# Shaping a minibinder against a STAS/SEC14 domain-containing protein

The target was a STAS/SEC14 domain-containing protein from Christiangramia.

Target sequence: MTTKEIDLDFGKVIIHKNILIAKLNEGILFDVESNRKLLDLGKEIFKGEDYGYISHRVNSYAVDPMVYFESANVRNLKAIAVVSYNEFTRKNAEMVERNFYKDPENAFGVFVTLEEAVAWMLTKF

Starting minibinder: MSEPDEPLFAYVLAFLPAENDEQADFLFELAVNYLKEHKDELSKETLKEVLEEVKKAEKEYEDYLKGFPRMKERFKELIEEVKKLIER

The predicted pose of the binder on its target:
């Protein structure tokens, strides 16, 4: 699974095939500027090819909702998954975050395990 | 719909996934600031739809909110801010 690891000041990123997996740090307030660093990283690594993003929610943090709006406008970001063992976190992703990903060509999924999310996402390319 | 209408739903519901008072306070401030900055751009139709979704969420999260009195109070304050914009 793991092919490359990248450390950022707000979290760790794993690149696996066409998937960017982010595990953000405990207690951060994840904002638009930080998310733009993730989007820029995806642009750098995938160079316009279609890719997927997995938010691996091991740690507890808050997210500025404008992050979701901006990510939804990235044309080659074709699939987004939320991974959490916390049932409440998964329910809120379904209720709130999914609403930003209106393009029928884009996929949004919510999963308990990273393995499920990766397997699902690889079917979308 | 106007561009500021699009994220409104998420801002008014974003603090429901908060896991502590610090996260809830941060997300509440973002929501209130968004409403204030865009008050002249937000449509009353969207505000009314969002108000209905916020009221549904309050009822669904009632038991959860019992454990977080500050978040419960902030949620009620947010509902009142949305109502004020509808009635402006």
């Amino acid at each position: 699974m793991t092919t490359k690891e990248i450390d950022l000041d707000f979290g760790k990123v794993i690149i696996h095939k066409n998937i960017l997996i982010a595990k953000l740090n405990e207690g951060i307030l994840f904002d638009v500027e930080s998310n733009r660093k993730l989007l820029d990283l995806g642009k750098e690594i995938f160079k316009g090819e279609d890719y997927g993003y997995i938010s691996h929610r091991v740690n507890s943090y808050a997210v500025d909702p404008m992050v979701y709006f901006e990510s939804a406008n990235v044309r080659n970001l074709k699939a987004i998954a939320v991974v959490s063992y916390n049932e409440f976190t998964r329910k809120n992703a379904e209720m709130v975050e999914r609403n930003f990903y209106k393009d029928p060509e884009n996929a949004f999924g919510v999963f308990v395990t990273l393995e499920e999310a990766v397997a699902w996402m690889l079917t979308k390319f | 719909m106007s561009e500021p209408d699009e994220p409104l739903f998420a801002y008014v519901l974003a603090f429901l996934p908060a896991e502590n008072d610090e996260q809830a306070d941060f997300l509440f401030e973002l929501a209130v600031n968004y409403l204030k900055e865009h008050k002249d751009e937000l449509s009353k139709e969207t505000l009314k739809e969002v108000l209905e979704e916020v009221k549904k969420a309050e009822k669904e999260y009632e038991d959860y909110l019992k454990g977080f009195p500050r978040m419960k109070e902030r949620f009620k304050e947010l509902i009142e801010e949305v109502k004020k914009l509808i009635e402006r």

All structures and outcomes here were computed, and none was measured in an experiment.

## The first two helices

The first design changed binder F26→K, in helix 2, and the modelled interface was about as good as before. F26 had rested against target L29 and A62, whereas the lysine hydrogen-bonded to the backbone of target G27. The polar contact may have offset the lost packing. The starting design remained the incumbent, the best so far.

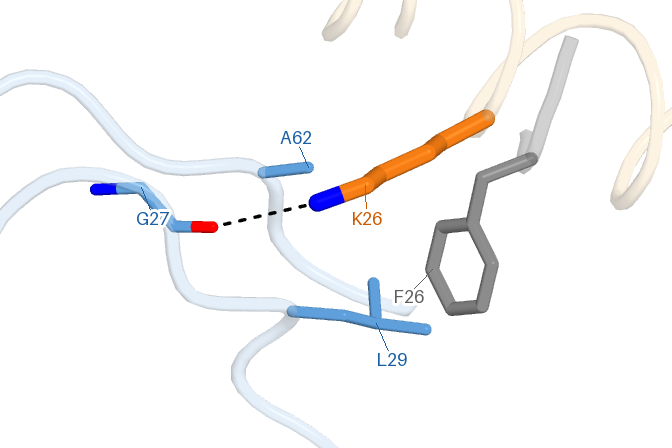
Binder F26→K is shown with target G27, L29 and A62, with the old side chain gray, the new one orange and target residues blue. Throughout, dashed lines are the polar contacts of just the one model drawn; a bond that most other predictions lack is treated as absent in the text.

With A14→M/E19→N/F26→Y, the binder was predicted to bind more weakly. The original residues had touched target P65, hydrogen-bonded to target S60 and covered target L29 and A62, respectively. The variant could not be placed reliably on the target, so contacts could not explain the loss.

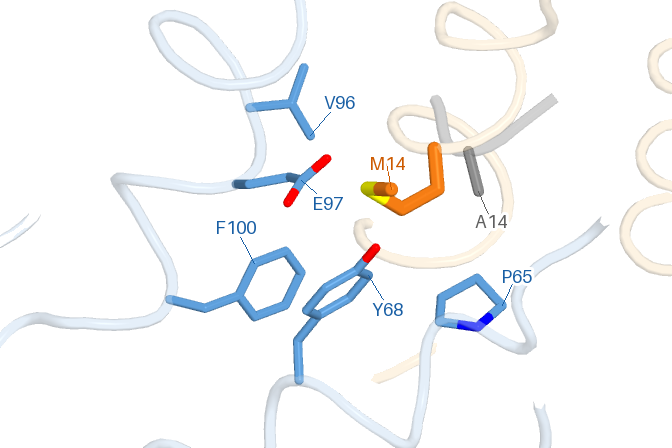
Binder A14→M is shown with target P65, Y68, V96, E97 and F100.

P17→G, in helix 1, improved the modelled interface and gave a new incumbent. Proline had leaned on target N92, while glycine only grazed N92 and F88, and some contacts elsewhere disappeared, including the hydrogen bond from binder Y11 to target D64. These losses did not explain the gain, though removing the rigid ring may have let the backbone settle more comfortably.

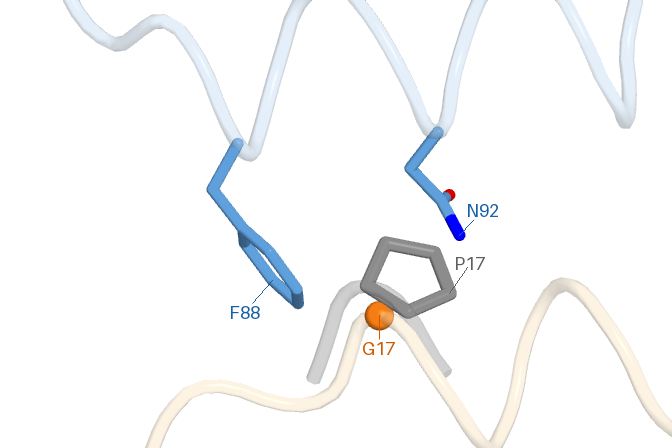
Binder P17→G is shown beside target F88 and N92.

A14→W, also in helix 1, was expected to make a far weaker binder. Alanine had touched only target P65. Tryptophan also reached target A62, V63 and Y68, hydrogen-bonding to the last, but binder Y11 left target M66 and the backbone of binder L13 lost its bond to target N92. The large ring probably disturbed the seating of the helix.

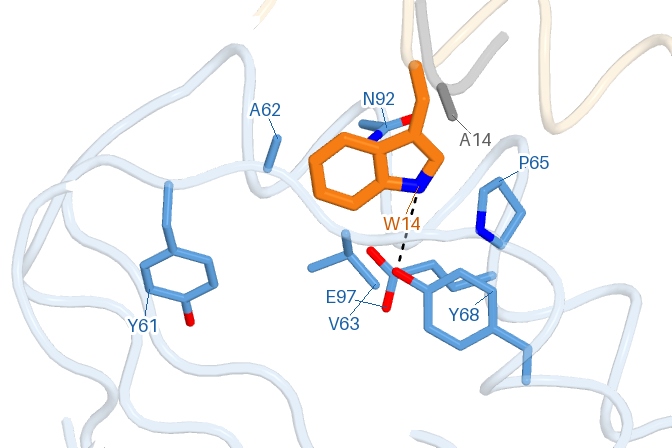
Binder A14→W is shown among target residues including A62, V63, P65 and Y68.

F26→K was tried again, now alongside G17, and the modelled interface improved. Phenylalanine had contacted target L29, A62 and D64, and lysine lay against I28, L29 and A62. Binder N20 replaced E19 as a hydrogen-bond partner of target S60, and binder Q23 gained a bond to the backbone of target Y61. This design became the incumbent, showing that the value of a change can depend on the surrounding sequence.

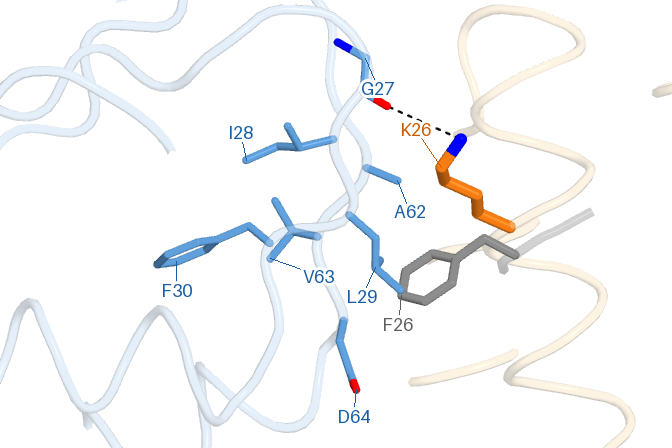
Binder F26→K is shown with target residues including I28, L29, A62 and D64.

## Around target F88 and F69

Binder Y64→H, in helix 3, left predicted binding essentially unchanged. Tyrosine had lacked a stable partner, and histidine met target F88. A salt bridge formed between binder E60 and target K91, but the new hydrogen bonds from binder N20 and Q23 were lost. Gains and losses apparently balanced, and the incumbent stayed.

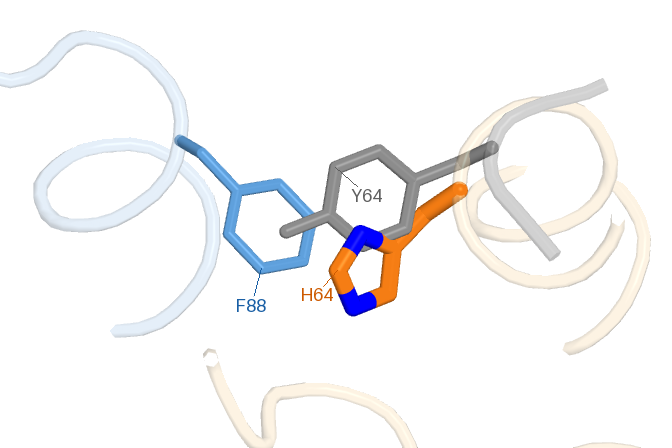
Binder Y64→H is shown with target F88, with the old binder laid onto the new pose.

The next design, E3→K/P7→D, was predicted to bind more tightly and became the incumbent. E3 had made no lasting contact, and lysine merely brushed target F69. Proline had touched target M66 and F69, while aspartate kept only M66. The contacts offered no clear explanation. Replacing a proline may have helped helix 1, but neither change was tested alone.

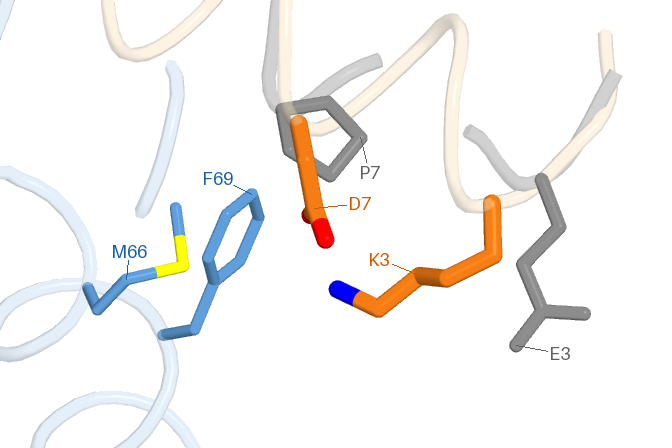
Binder E3→K/P7→D is shown with target M66 and F69.

## The connecting loop and its flanking helices

E19→K, in the loop between helices 1 and 2, made the modelled interface deteriorate sharply. In the incumbent, glutamate lay against target F88 and T89 and hydrogen-bonded to T89. Lysine retained only the F88 contact, and neighboring binder G17, N20 and Q23 lost hydrogen bonds too. A lysine side chain cannot accept a bond from a threonine hydroxyl, so the loop may have lost an anchor.

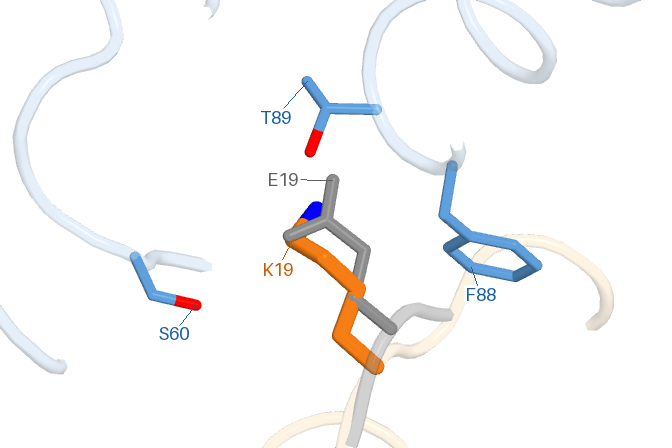
Binder E19→K is shown with target S60, F88 and T89.

Q23→W, in helix 2, was expected to give a much weaker binder. Glutamine had fitted against target Y61 and A62 while hydrogen-bonding to target S60 and the Y61 backbone. No dependable binding arrangement emerged for tryptophan. Presumably its bulky ring could not stand in for a slim amide that both donates and accepts hydrogen bonds.

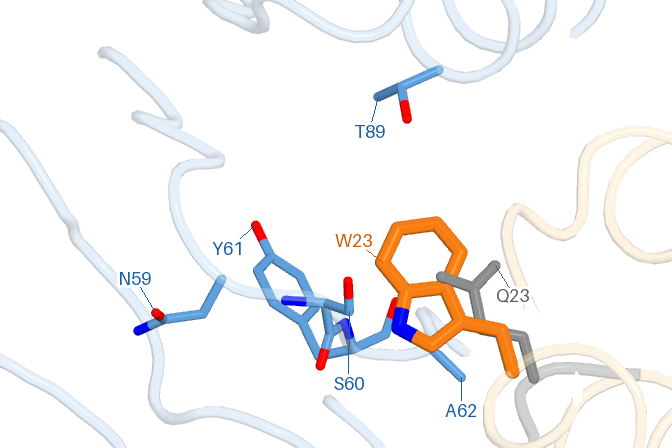
Binder Q23→W is shown with target N59, S60, Y61, A62 and T89.

The modelled interface deteriorated with L16→I/L27→Q. Neither residue at binder position 16 engaged the target consistently. Q27 kept leucine's contact with target A62 and added a hydrogen bond to the backbone of target V63, but binder E6 and A10 left target F69, and binder E19 left target F88. The lost aromatic packing may have outweighed the added bond.

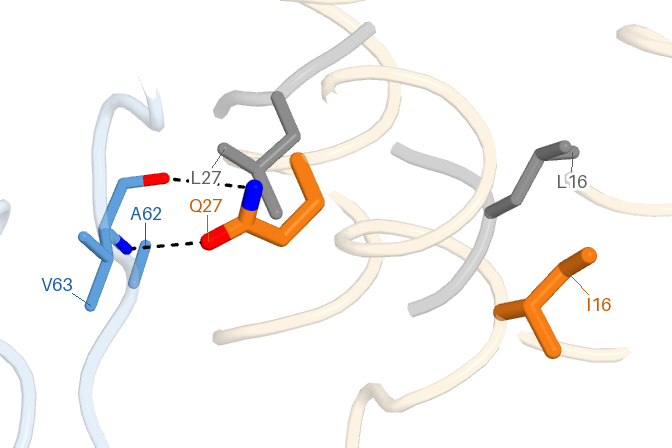
Binder L16→I/L27→Q is shown with target A62 and V63.

A design carrying K3→R/E6→I/E19→L was predicted to bind far more weakly. Binder positions 3 and 6 met target F69 much as before. L19 touched target F88 but lost glutamate's hold on T89, and the backbone bond from binder G17 to target N92 disappeared. Position 19 was the likeliest cause, although this design did not isolate it.

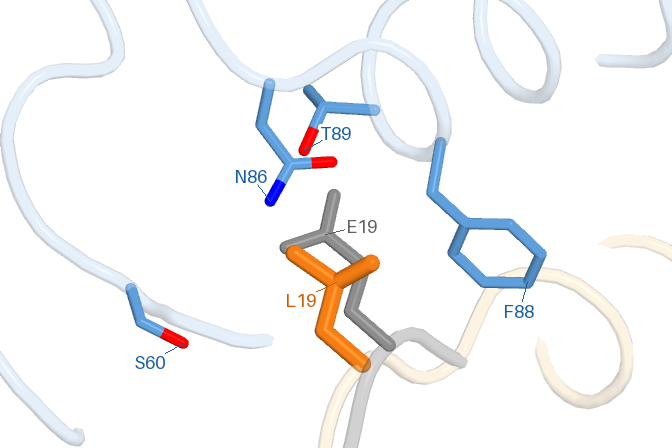
Binder E19→L is shown with target S60, N86, F88 and T89.

With A14→F, a weaker binder was expected. Phenylalanine extended alanine's contact with target P65 to V63, Y68, V96 and F100, yet binder G17 lost its bond to target N92 and binder Y64 left target F88. As with tryptophan, extra local packing seemed to come at the expense of the fit elsewhere.

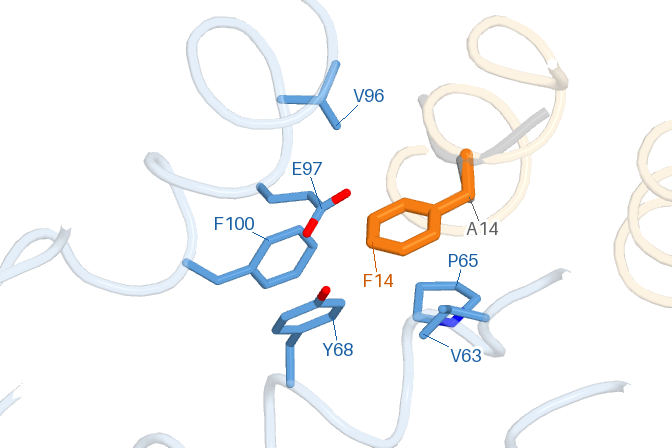
Binder A14→F is shown among target residues including V63, P65, Y68, V96 and F100.

E6→S/E19→R/Y64→F caused a large deterioration of the modelled interface. In the incumbent, these positions had contacted target F69, F88 and T89. The variant had no trustworthy placement, so its contacts were unknown, but the result was consistent with the earlier replacements of binder E19.

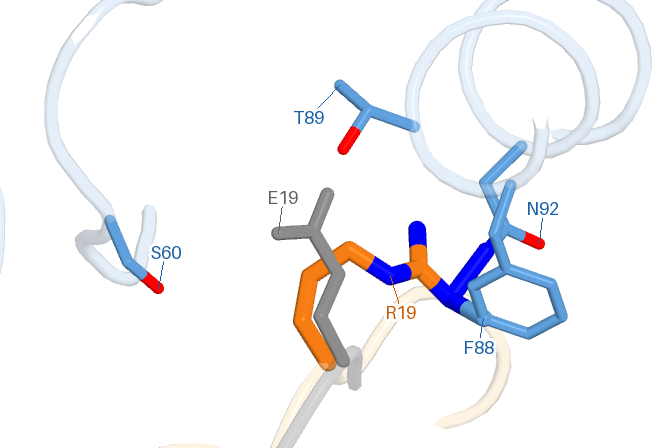
Binder E19→R is shown with target S60, F88, T89 and N92.

E19→M alone was predicted to make the design bind much more weakly. Methionine preserved the packing against target F88 and T89, and only the hydrogen bond to T89 was lost. This clean comparison suggested that the site needed glutamate's carboxylate, for its hydrogen bonding or its charge, and that filling the space was insufficient.

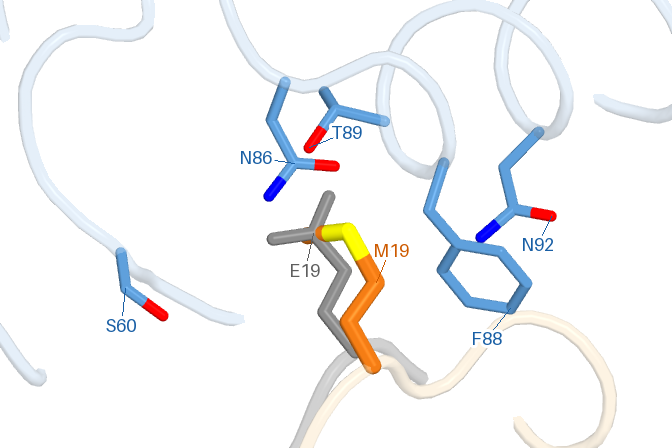
Binder E19→M is shown with target S60, N86, F88, T89 and N92.

D7→N/G17→A/L27→F was expected to yield a far weaker binder. Binder positions 7 and 27 still touched target M66 and A62, respectively, and A17 kept the backbone bond to target N92 while adding packing there. However, binder N20 lost its bond to target S60, and binder Q23 came away from target Y61. Added bulk at 17 or 27 may have displaced this polar network.

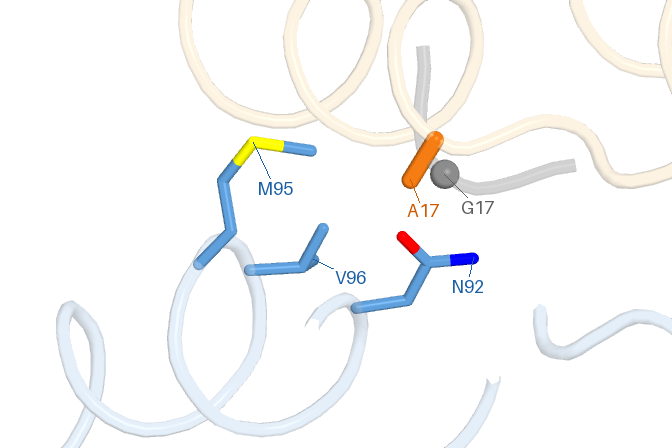
Binder G17→A is shown with target N92, M95 and V96.

After A10→F, in helix 1, the modelled interface deteriorated. Alanine had nestled among target P65, F69 and F100. Phenylalanine kept F69 and F100 and reached N99 but gave up P65, while binder E6 lost target F69. This hydrophobic patch seemed to suit a small side chain that let the helix lie close.

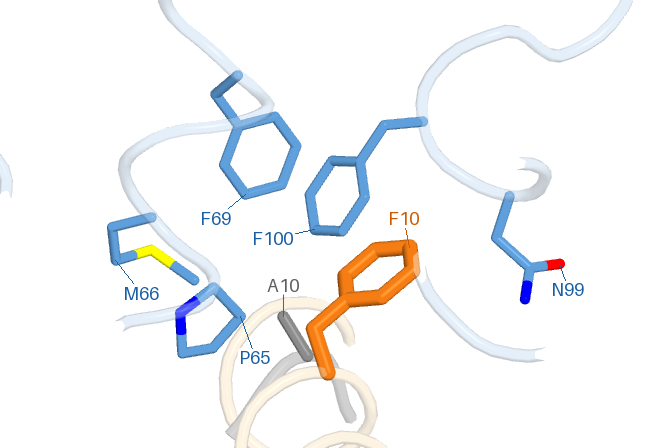
Binder A10→F is shown with target P65, M66, F69, N99 and F100.

## The faces of helices 3 and 2

With E52→K/Y61→K/Y64→H, all in helix 3, the binder was predicted to bind more tightly and became the incumbent. Position 52 had no steady partner before or after, and H64 rested on target F88 as tyrosine had. Binder Y61 had only skimmed target M95, whereas K61 hydrogen-bonded to target N92. A flexible donor reaching that amide was a plausible source of the gain, but the lysine was not tested separately.

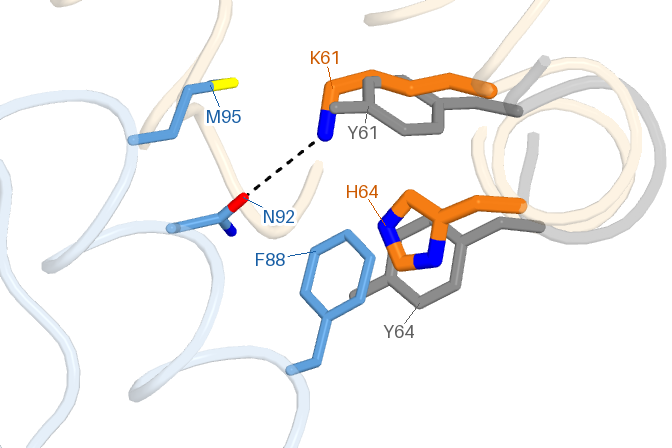
Binder Y61→K/Y64→H is shown with target F88, N92 and M95.

L27→Q/Y34→H/E73→Q made no appreciable difference to predicted binding and was not carried forward. Binder positions 34 and 73 had no persistent target contacts in either form. Q27 again kept leucine's contact with target A62 and bonded to the V63 backbone, perhaps only repaying the cost of taking an amide out of water.

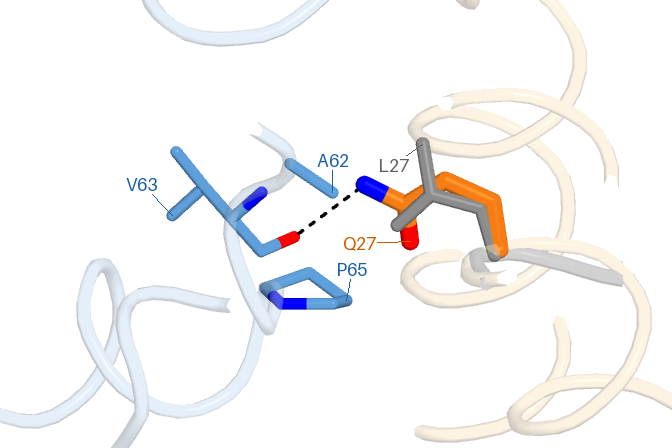
Binder L27→Q is shown with target A62, V63 and P65.

K26→Y made the modelled interface deteriorate greatly. Lysine had touched target A62, while tyrosine lay against target L29 and D64 and hydrogen-bonded to D64. The binder shifted, separating its D7 from target M66 and its A10 from target P65, and bringing its E19 near the like charge of target E26. Since phenylalanine had been tolerated here earlier, the hydroxyl or the altered background may have mattered more than the ring.

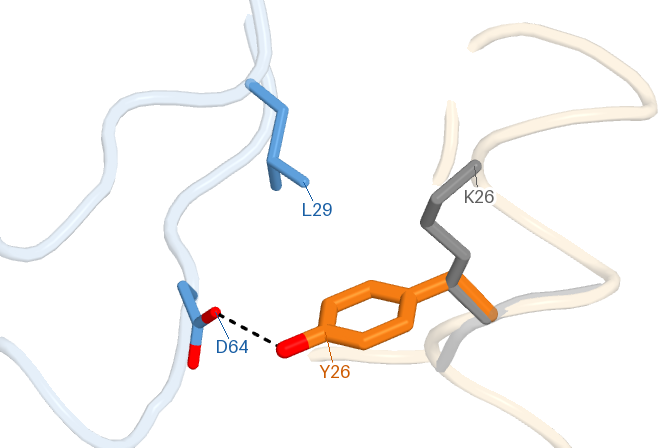
Binder K26→Y is shown with target L29 and D64, with the old binder laid onto the new pose.

## The whole interface

The best design carried E3→K/P7→D/P17→G/F26→K/E52→K/Y61→K/Y64→H. Its interface was modelled with confidence, and it was expected to be a far stronger binder than the starting design.

Final sequence: MSKPDEDLFAYVLAFLGAENDEQADKLFELAVNYLKEHKDELSKETLKEVLKEVKKAEKEKEDHLKGFPRMKERFKELIEEVKKLIER

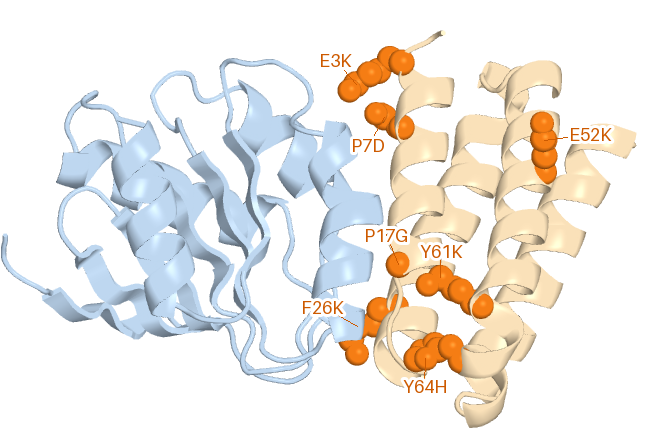
The final complex is shown with the target pale blue, the binder pale orange and side chains that differ from the start as orange spheres.

The predictions favored a polar core of binder contacts: glutamate at 19 bonding to target T89, the amides of N20 and Q23 engaging target S60, and Q23 also holding the backbone of target Y61. Beside this core, they favored glycine at 17, with its backbone bonded to target N92. Helix 1 did best with alanines at 10 and 14 against target P65, while binder E6, D7, Y11 and L13 covered target F69, M66 and V96.

On helix 2, the preferred design placed K26 and L27 against target A62, and L30 against target L29 and D64. On helix 3, K61 met target N92 and H64 met target F88, although their benefit appeared only in a combined change.

The predictions argued against basic or hydrophobic residues at binder position 19, aromatic bulk at 10, 14 or 23, and tyrosine at 26. They also discouraged adding local contacts at the cost of hydrogen bonds and packing elsewhere.